Side-chain edits in a minibinder for a MarR family regulator

A surface crowded with arginines poses an awkward chemical problem: its long, charged side chains are well solvated, and a binder must compensate for any water it displaces. The site considered here, on a MarR family winged helix-turn-helix transcriptional regulator from Streptomycetaceae, mixes such arginines with a few hydrophobic side chains and the exposed backbone of a loop. All structures and all gains or losses in binding described below are computed predictions, and none has been checked by experiment.

Target sequence: MPASPCDLNVTQFIDVVEEFNRFYIRLPRRRNHAFSTLSVLDTLACADRPKRLTELIAGEQLSQPGLTQLVKRLERDGLVERARDPRDGRAVLVHITQKGRNIGESCRGERAEQLTPLIALLTPEERRAIAGALPALRRLTRLGRDGAGAAGGPSGYVERTGEQAPRGRVCGAHGRHPARAPEGAPTPTQ

Starting binder, 66 residues: MLTLKEFKEKMEKASEEILAEYPEDEQEDHVENVGMYSKFYYGMGMSFDEALEEVNEILRERLAAR

Folding the sequences together gives this model.
């Protein structure tokens, strides 16, 4: 397929995303929560209703035993609550607590504190370019998740997309599609 | 050639000394994050030695920033 001369250079895109992710992983933090903890809390905070444990498993990159252990830990710490699904007594619903919301917001606020001064050093044109790219990046993530591949790194591009209906863990929906395919290990070329 | 599982297990073992310097109530979160770093670096095709250097730098920086 011929490439458009003004379109996206895929090799450059890969290089920049990987470079950005390595930078993002190393941002300083006052409190280090597991990425999976923050991912689950963000997913639940986005939902208008509790989510089934099986829906969380499908949407996360964790094994079923790993997610079950995480949810028990979060419940012990008061960040979530488990309840029986009234429609199906064998199903477990997971509710975020106010404490869980506060921790998720605090961690997001800390990341904003780290990034805001750096963003302020960009030109206005650079900021506009990044802002304009955000919906496309979100769409790319959804397309990869729905098709055959999954995005999903520790940096959490997947974690920031909380509104799409097709990813099976959208806020408010149940009984929808499975959320994710496993992450790929693409070429680190350049 | 290491599988992802072997790569992650080797990484966790190689980072044990730094991980042990964290308070016990923080270690589990750091261990889980080492697993996520390993998955990322493995997917990039990074060698184990390069990935270990990256992981250890992250762990040292965060320990010092406490």
């Amino acid at each position: 397929m011929p490439a458009s001369p003004c379109d996206l250079n895929v090799t450059q895109f890969i290089d920049v995303v990987e470079e950005f992710n390595r930078f993002y992983i190393r941002l300083p933090r006052r409190r280090n929560h597991a990425f999976s903890t923050l991912s689950v809390l963000d997913t639940l905070a986005c939902a208008d209703r509790p989510k089934r444990l099986t829906e969380l498993i499908a949407g996360e990159q964790l094994s079923q035993p790993g997610l079950t252990q995480l949810v028990k830990r979060l419940e012990r710490d008061g960040l979530v609550e488990r309840a029986r699904d009234p429609r199906d007594g064998r199903a477990v619903l997971v509710h975020i607590t106010q404490k869980g919301r506060n921790i998720g917001e605090s961690c997001r606020g800390e990341r904003a504190e780290q990034l805001t001064p750096l963003i302020a050093l960009l030109t206005p044109e650079e900021r506009r370019a990044i802002a304009g790219a955000l919906p496309a990046l979100r769409r790319l993530t959804r397309l990869g998740r729905d098709g055959a591949g999954a995005a999903g790194g520790p940096s959490g591009y997947v974690e920031r997309t909380g509104e799409q209906a097709p990813r099976g863990r959208v806020c408010g929906a149940h009984g929808r599609h499975p959320a994710r395919a496993p992450e790929g290990a693409p070429t680190p070329t350049q | 050639m290491l599988t992802l599982k072997e790569f992650k297990e080797k990484m966790e073992k190689a980072s044990e000394e730094i991980l042990a310097e964290y308070p016990e109530d923080e270690q589990e979160d750091h261990v889980e994050n080492v697993g996520m770093y390993s998955k990322f670096y493995y997917g990039m095709g990074m060698s184990f030695d390069e990935a270990l250097e990256e992981v250890n730098e992250i762990l040292r920086e965060r320990l010092a920033a406490r």

The binder initially meets the target with its second and third helices. On helix 2, N33 hydrogen-bonds to the backbone of target H33 and F35, while M36, Y37 and F40 cover a patch that includes target I25 and F35. On helix 3, E54, E57 and E61 form salt bridges with target R26. Each design is made from, and compared with, the best one so far, called the reference.

The first design is Y22F+D29A+H30V. Binder Y22, in a loop, has no lasting contact with the target. On helix 2, D29 lies against target H33 and A34 and pairs with target R73, and H30 rests on target N32. The design ranks better and becomes the reference. A29 and V30 keep the packing, F22 grazes target N32, and in a shifted pose binder E26 takes over from R62 in hydrogen-bonding to that asparagine. The salt bridge made by D29 appears dispensable. Less polar side chains may be easier to bury against the loop, but no single edit can be credited.

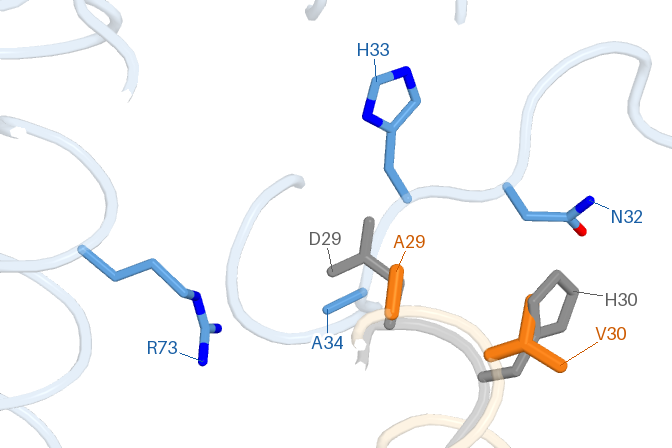
D29A and H30V beside target N32, H33, A34 and R73, with old side chains in gray, new ones in orange and target residues in blue. Dashes in these pictures mark polar contacts in a single prediction; the text goes by what most predictions agree on, which may be fewer bonds.

E61N removes the charge from one of the helix 3 glutamates paired with target R26. The result ranks far worse and is dropped. The binder can no longer be placed reliably, which suggests that this salt bridge helps hold the reference in its current pose.

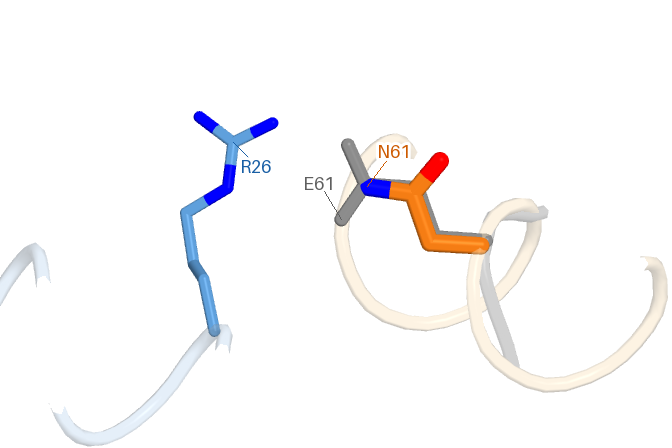
E61N laid onto the reference pose, next to target R26.

M36A shortens a helix 2 methionine that lies against target F35. This design ranks better, and the edit is kept. The binder shifts, with A36 still touching F35 and also meeting target E183. A methyl group may let the helix settle against the aromatic ring more comfortably than a long, flexible chain does.

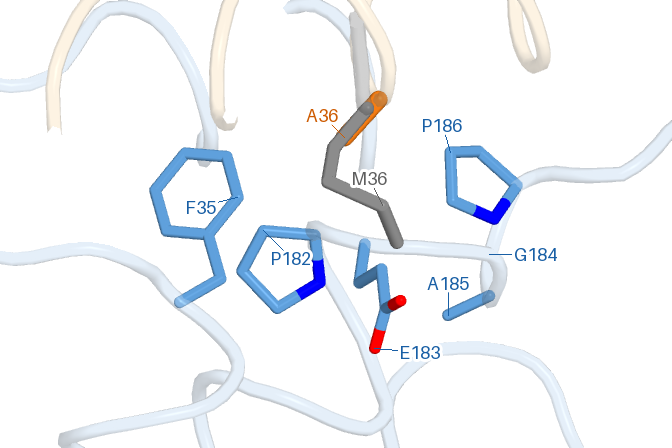
M36A with target F35 and the stretch from P182 to P186.

E61R reverses the charge of binder E61, which is still paired with target R26. It ranks far worse, so the reference stands. No dependable pose emerges, plausibly because an attraction has become a repulsion between two arginines.

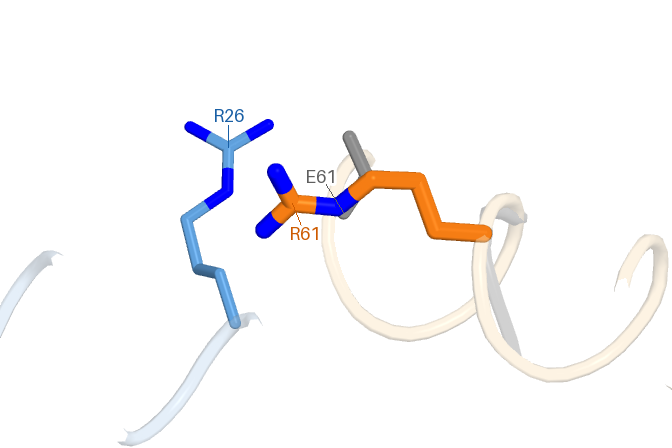
E61R superimposed on the reference pose, with target R26.

R62N alters a helix 3 arginine that hydrogen-bonds to the backbone of target I25 and L27 and lies against target R29 and N32, close to the positive charge of R29. The design ranks better and is the new reference. N62 stays against R29 and hydrogen-bonds to its backbone and to N32. As the pose adjusts, binder E26 gains a bond to the N32 backbone, Y41 reaches target I25 and F40 reaches target T187, while binder E28 loses a salt bridge to target R76. The neutral amide probably relieves repulsion while still satisfying the loop's polar groups.

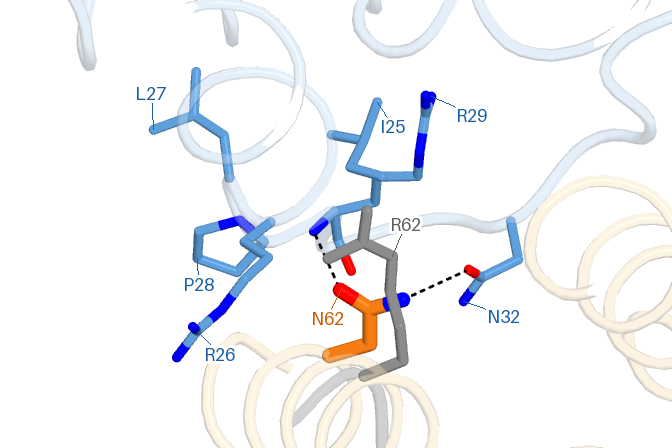
R62N alongside target I25 through R29 and N32.

E26S trims a helix 2 glutamate that forms a salt bridge with target R31 and hydrogen-bonds to both the side chain and backbone of target N32. The ranking is worse, and E26 is retained. Serine only brushes N32, and the displaced binder also loses the hydrogen bonds from its N62 to target N32 and from its R66 to the backbone of target R30. Serine seems to lack the reach and charge needed to hold this part of the loop.

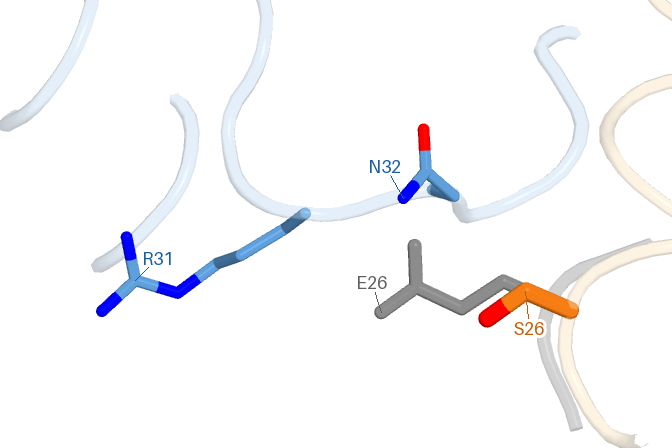
E26S near target R31 and N32.

F40N+M44F+E54L spans both contact helices. Binder F40 sits against target N21, R22, I25, T161 and T187, M44 touches target R22, and E54 pairs with target R22 and R26. Together the edits rank far worse, and none is kept. In the altered pose N40 lies against target Y157 instead, while F44 and L54 merely skim target R180 and R26, respectively. Binder Y41 and N62 lose contacts too. Giving up both aromatic packing and salt bridges is a likely cause, though the share of each edit is unknown.

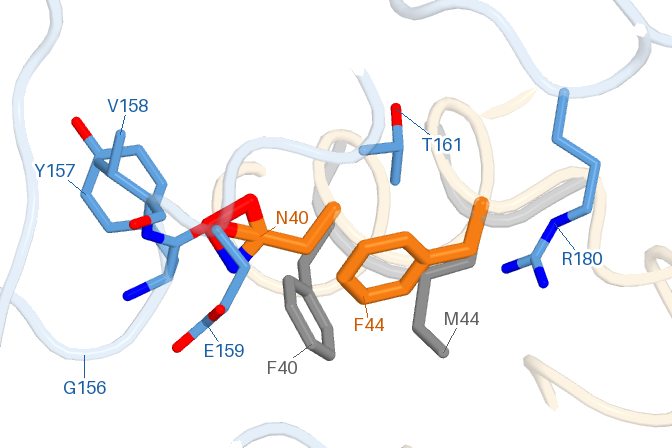
F40N and M44F, with the old binder laid onto the new pose near target Y157, T161 and R180.

V30M+A36M+K39R enlarges three helix 2 residues: V30 on target N32, A36 on target F35, and K39, which scarcely reaches target T161. This design ranks worse and is set aside. The methionines keep the same partners and R39 grazes target Q61, but the binder moves and its N62 parts from target R29 and N32. Added bulk may pry the binder off the loop. That would agree with the earlier gain from M36A, although the edits are not separated here.

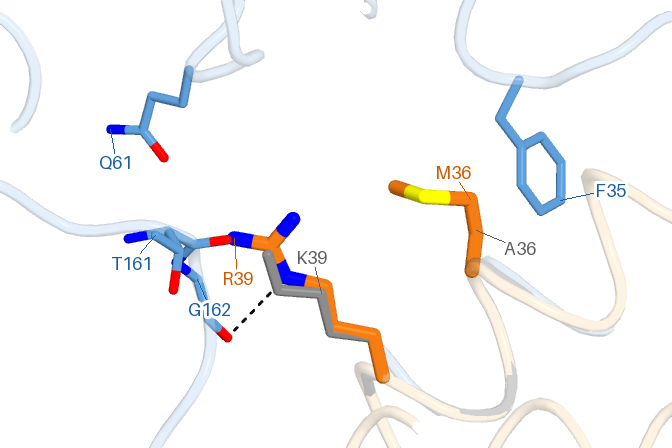
K39R and A36M near target F35, Q61 and T161, with the old binder laid onto the new pose.

N33M replaces the helix 2 asparagine that bonds to the backbone of target H33 and F35 and nestles against target A34 and F35. It ranks far worse, leaving the reference unchanged. The variant has no well-defined placement on the target. Methionine cannot reproduce the amide's hydrogen bonds, which probably fix the helix in register with the loop.

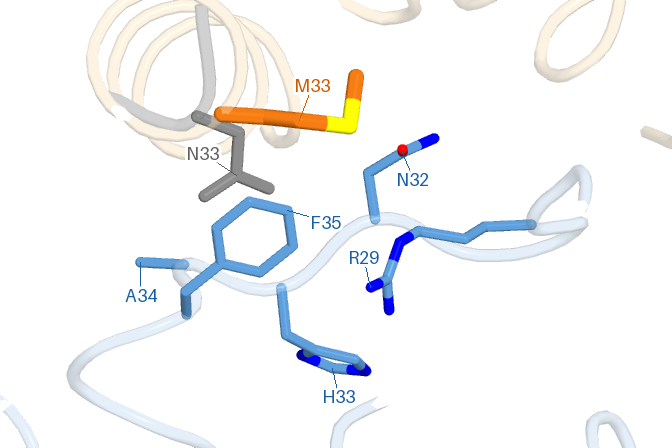
N33M laid onto the reference pose, with target R29 and N32 through F35.

M46T changes a binder loop residue in marginal contact with target R22. The design ranks about the same and is not adopted. Threonine is equally peripheral. A shift in pose costs binder F40 its contact with target T187 and binder E54 its salt bridge to target R22, so neither interaction seems essential.

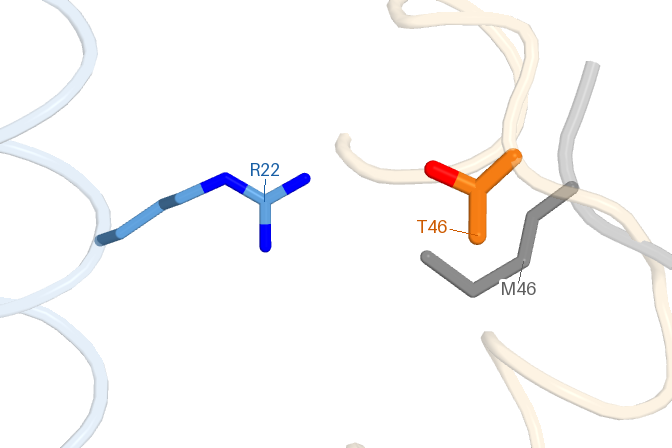
M46T beside target R22.

E61N is now made in the current reference, where binder E61 only grazes target P28 and no longer pairs with target R26. Here it ranks better and is carried forward. N61 rests against P28, while binder F40 loses touch with target T187. The same edit ranked far worse before M36A and R62N moved the binder. With no salt bridge left to sacrifice, a shorter, neutral side chain presumably suits the neighbouring proline better.

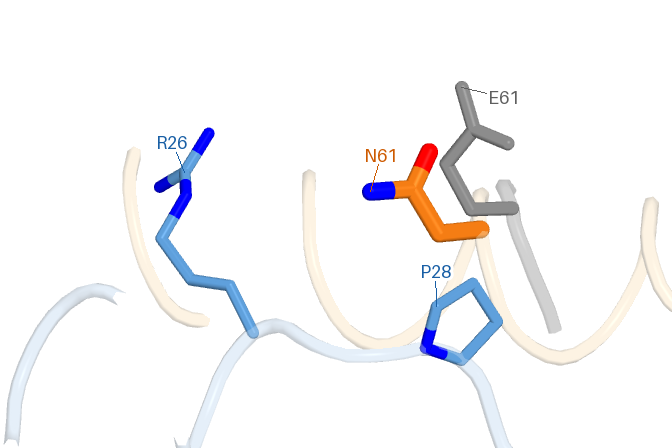
E61N with target R26 and P28.

F40Y adds a hydroxyl to the helix 2 ring that covers target N21, R22 and I25. The ranking is essentially unchanged, and F40 stays. Tyrosine keeps R22 and I25 and exchanges N21 for target P182, suggesting that the shared aromatic ring does the useful work.

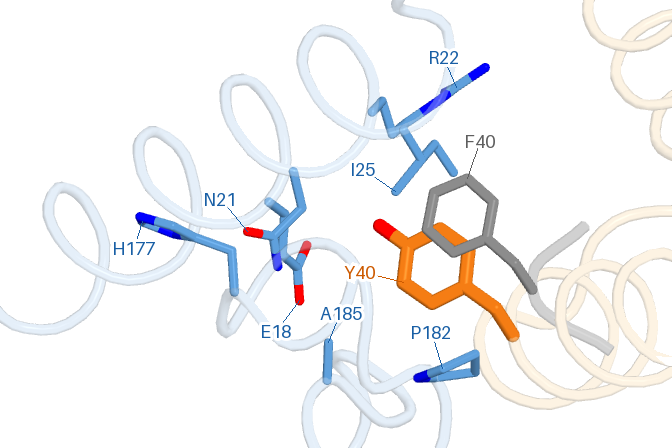
F40Y among target N21, R22, I25 and P182.

N62Y puts an aromatic ring in place of the helix 3 amide that bonds to target N32 and the backbone of target R29. The design ranks far worse and is discarded. Its position on the target is too uncertain to assign contacts. Tyrosine is probably too large for this spot and unable to make the same short-reach hydrogen bonds.

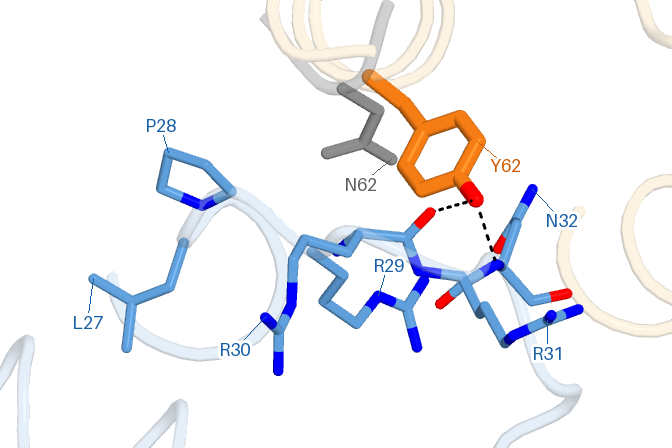
N62Y against the target loop from L27 to N32.

N33V+A36N+E54W changes the binder's N33, bonded to the backbone of target H33 and F35, its A36, against target F35, and its E54, paired with target R22 and R26. This combination ranks far worse, and the reference holds. No trustworthy pose is found. Loss of the N33 amide could be enough, judging by N33M, but a larger residue at position 36 and the missing acid at 54 may also contribute.

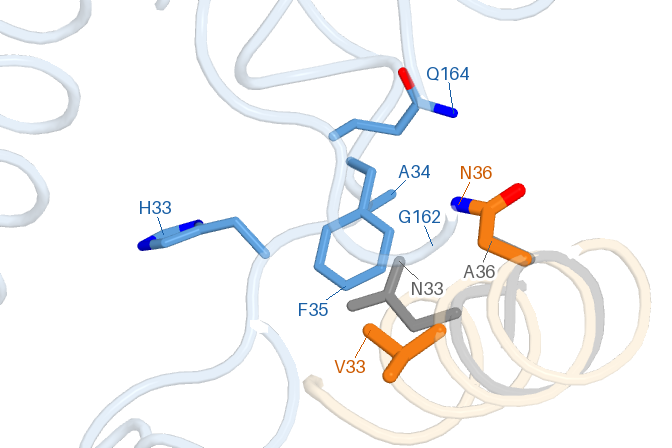
N33V and A36N laid onto the reference pose, near target H33, A34 and F35.

N61Y enlarges the helix 3 asparagine that rests on target P28. It ranks worse, so N61 remains. The tyrosine lies against target R26 instead, and the pose shifts to bring binder Y37 onto target I25. Leaving the proline may be the cost, but the contacts alone do not clearly explain the result.

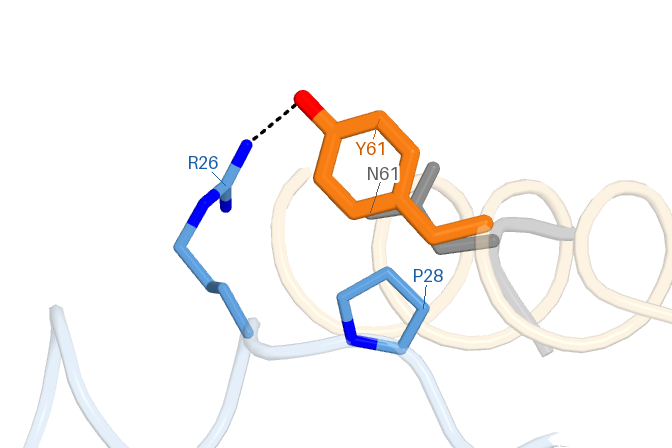
N61Y with target R26 and P28.

The best design overall is Y22F+D29A+H30V+M36A+E61N+R62N. It ranks far better than the starting binder, and its interface is predicted with confidence.

Final binder: MLTLKEFKEKMEKASEEILAEFPEDEQEAVVENVGAYSKFYYGMGMSFDEALEEVNEILRNNLAAR

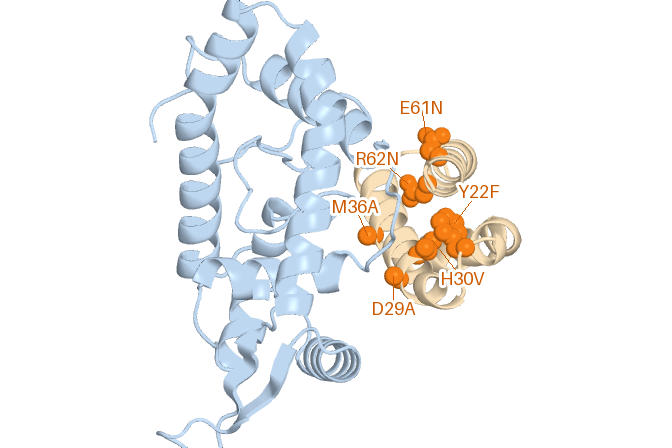
The whole final complex, with the target in pale blue, the binder in pale orange and side chains that differ from the start as orange spheres.

Against this target, the predictions favor a binder that holds the loop through well-placed hydrogen bonds: asparagine at binder position 33 for the backbone of target H33 and F35, asparagine at 62 for the backbone of target R29 and for N32, and glutamate at 26, also for target N32. Around these, they favor a small residue at 36 against target F35 and an aromatic ring at 40 over target R22 and I25. The binder's nonpolar F22, A29 and V30 line target N32 to A34, though they are supported only as a group. Binder E54 and E57 supply acids for target R26, but neither was edited alone. Position 61 depends on the pose, preferring glutamate while it pairs with target R26 and asparagine once it faces target P28. The predictions argue against arginine at 61 or 62, near the target's own arginines, against bulky rings at those same positions, and against trading the side chains that hydrogen-bond to the loop for ones that are nonpolar or too short to reach.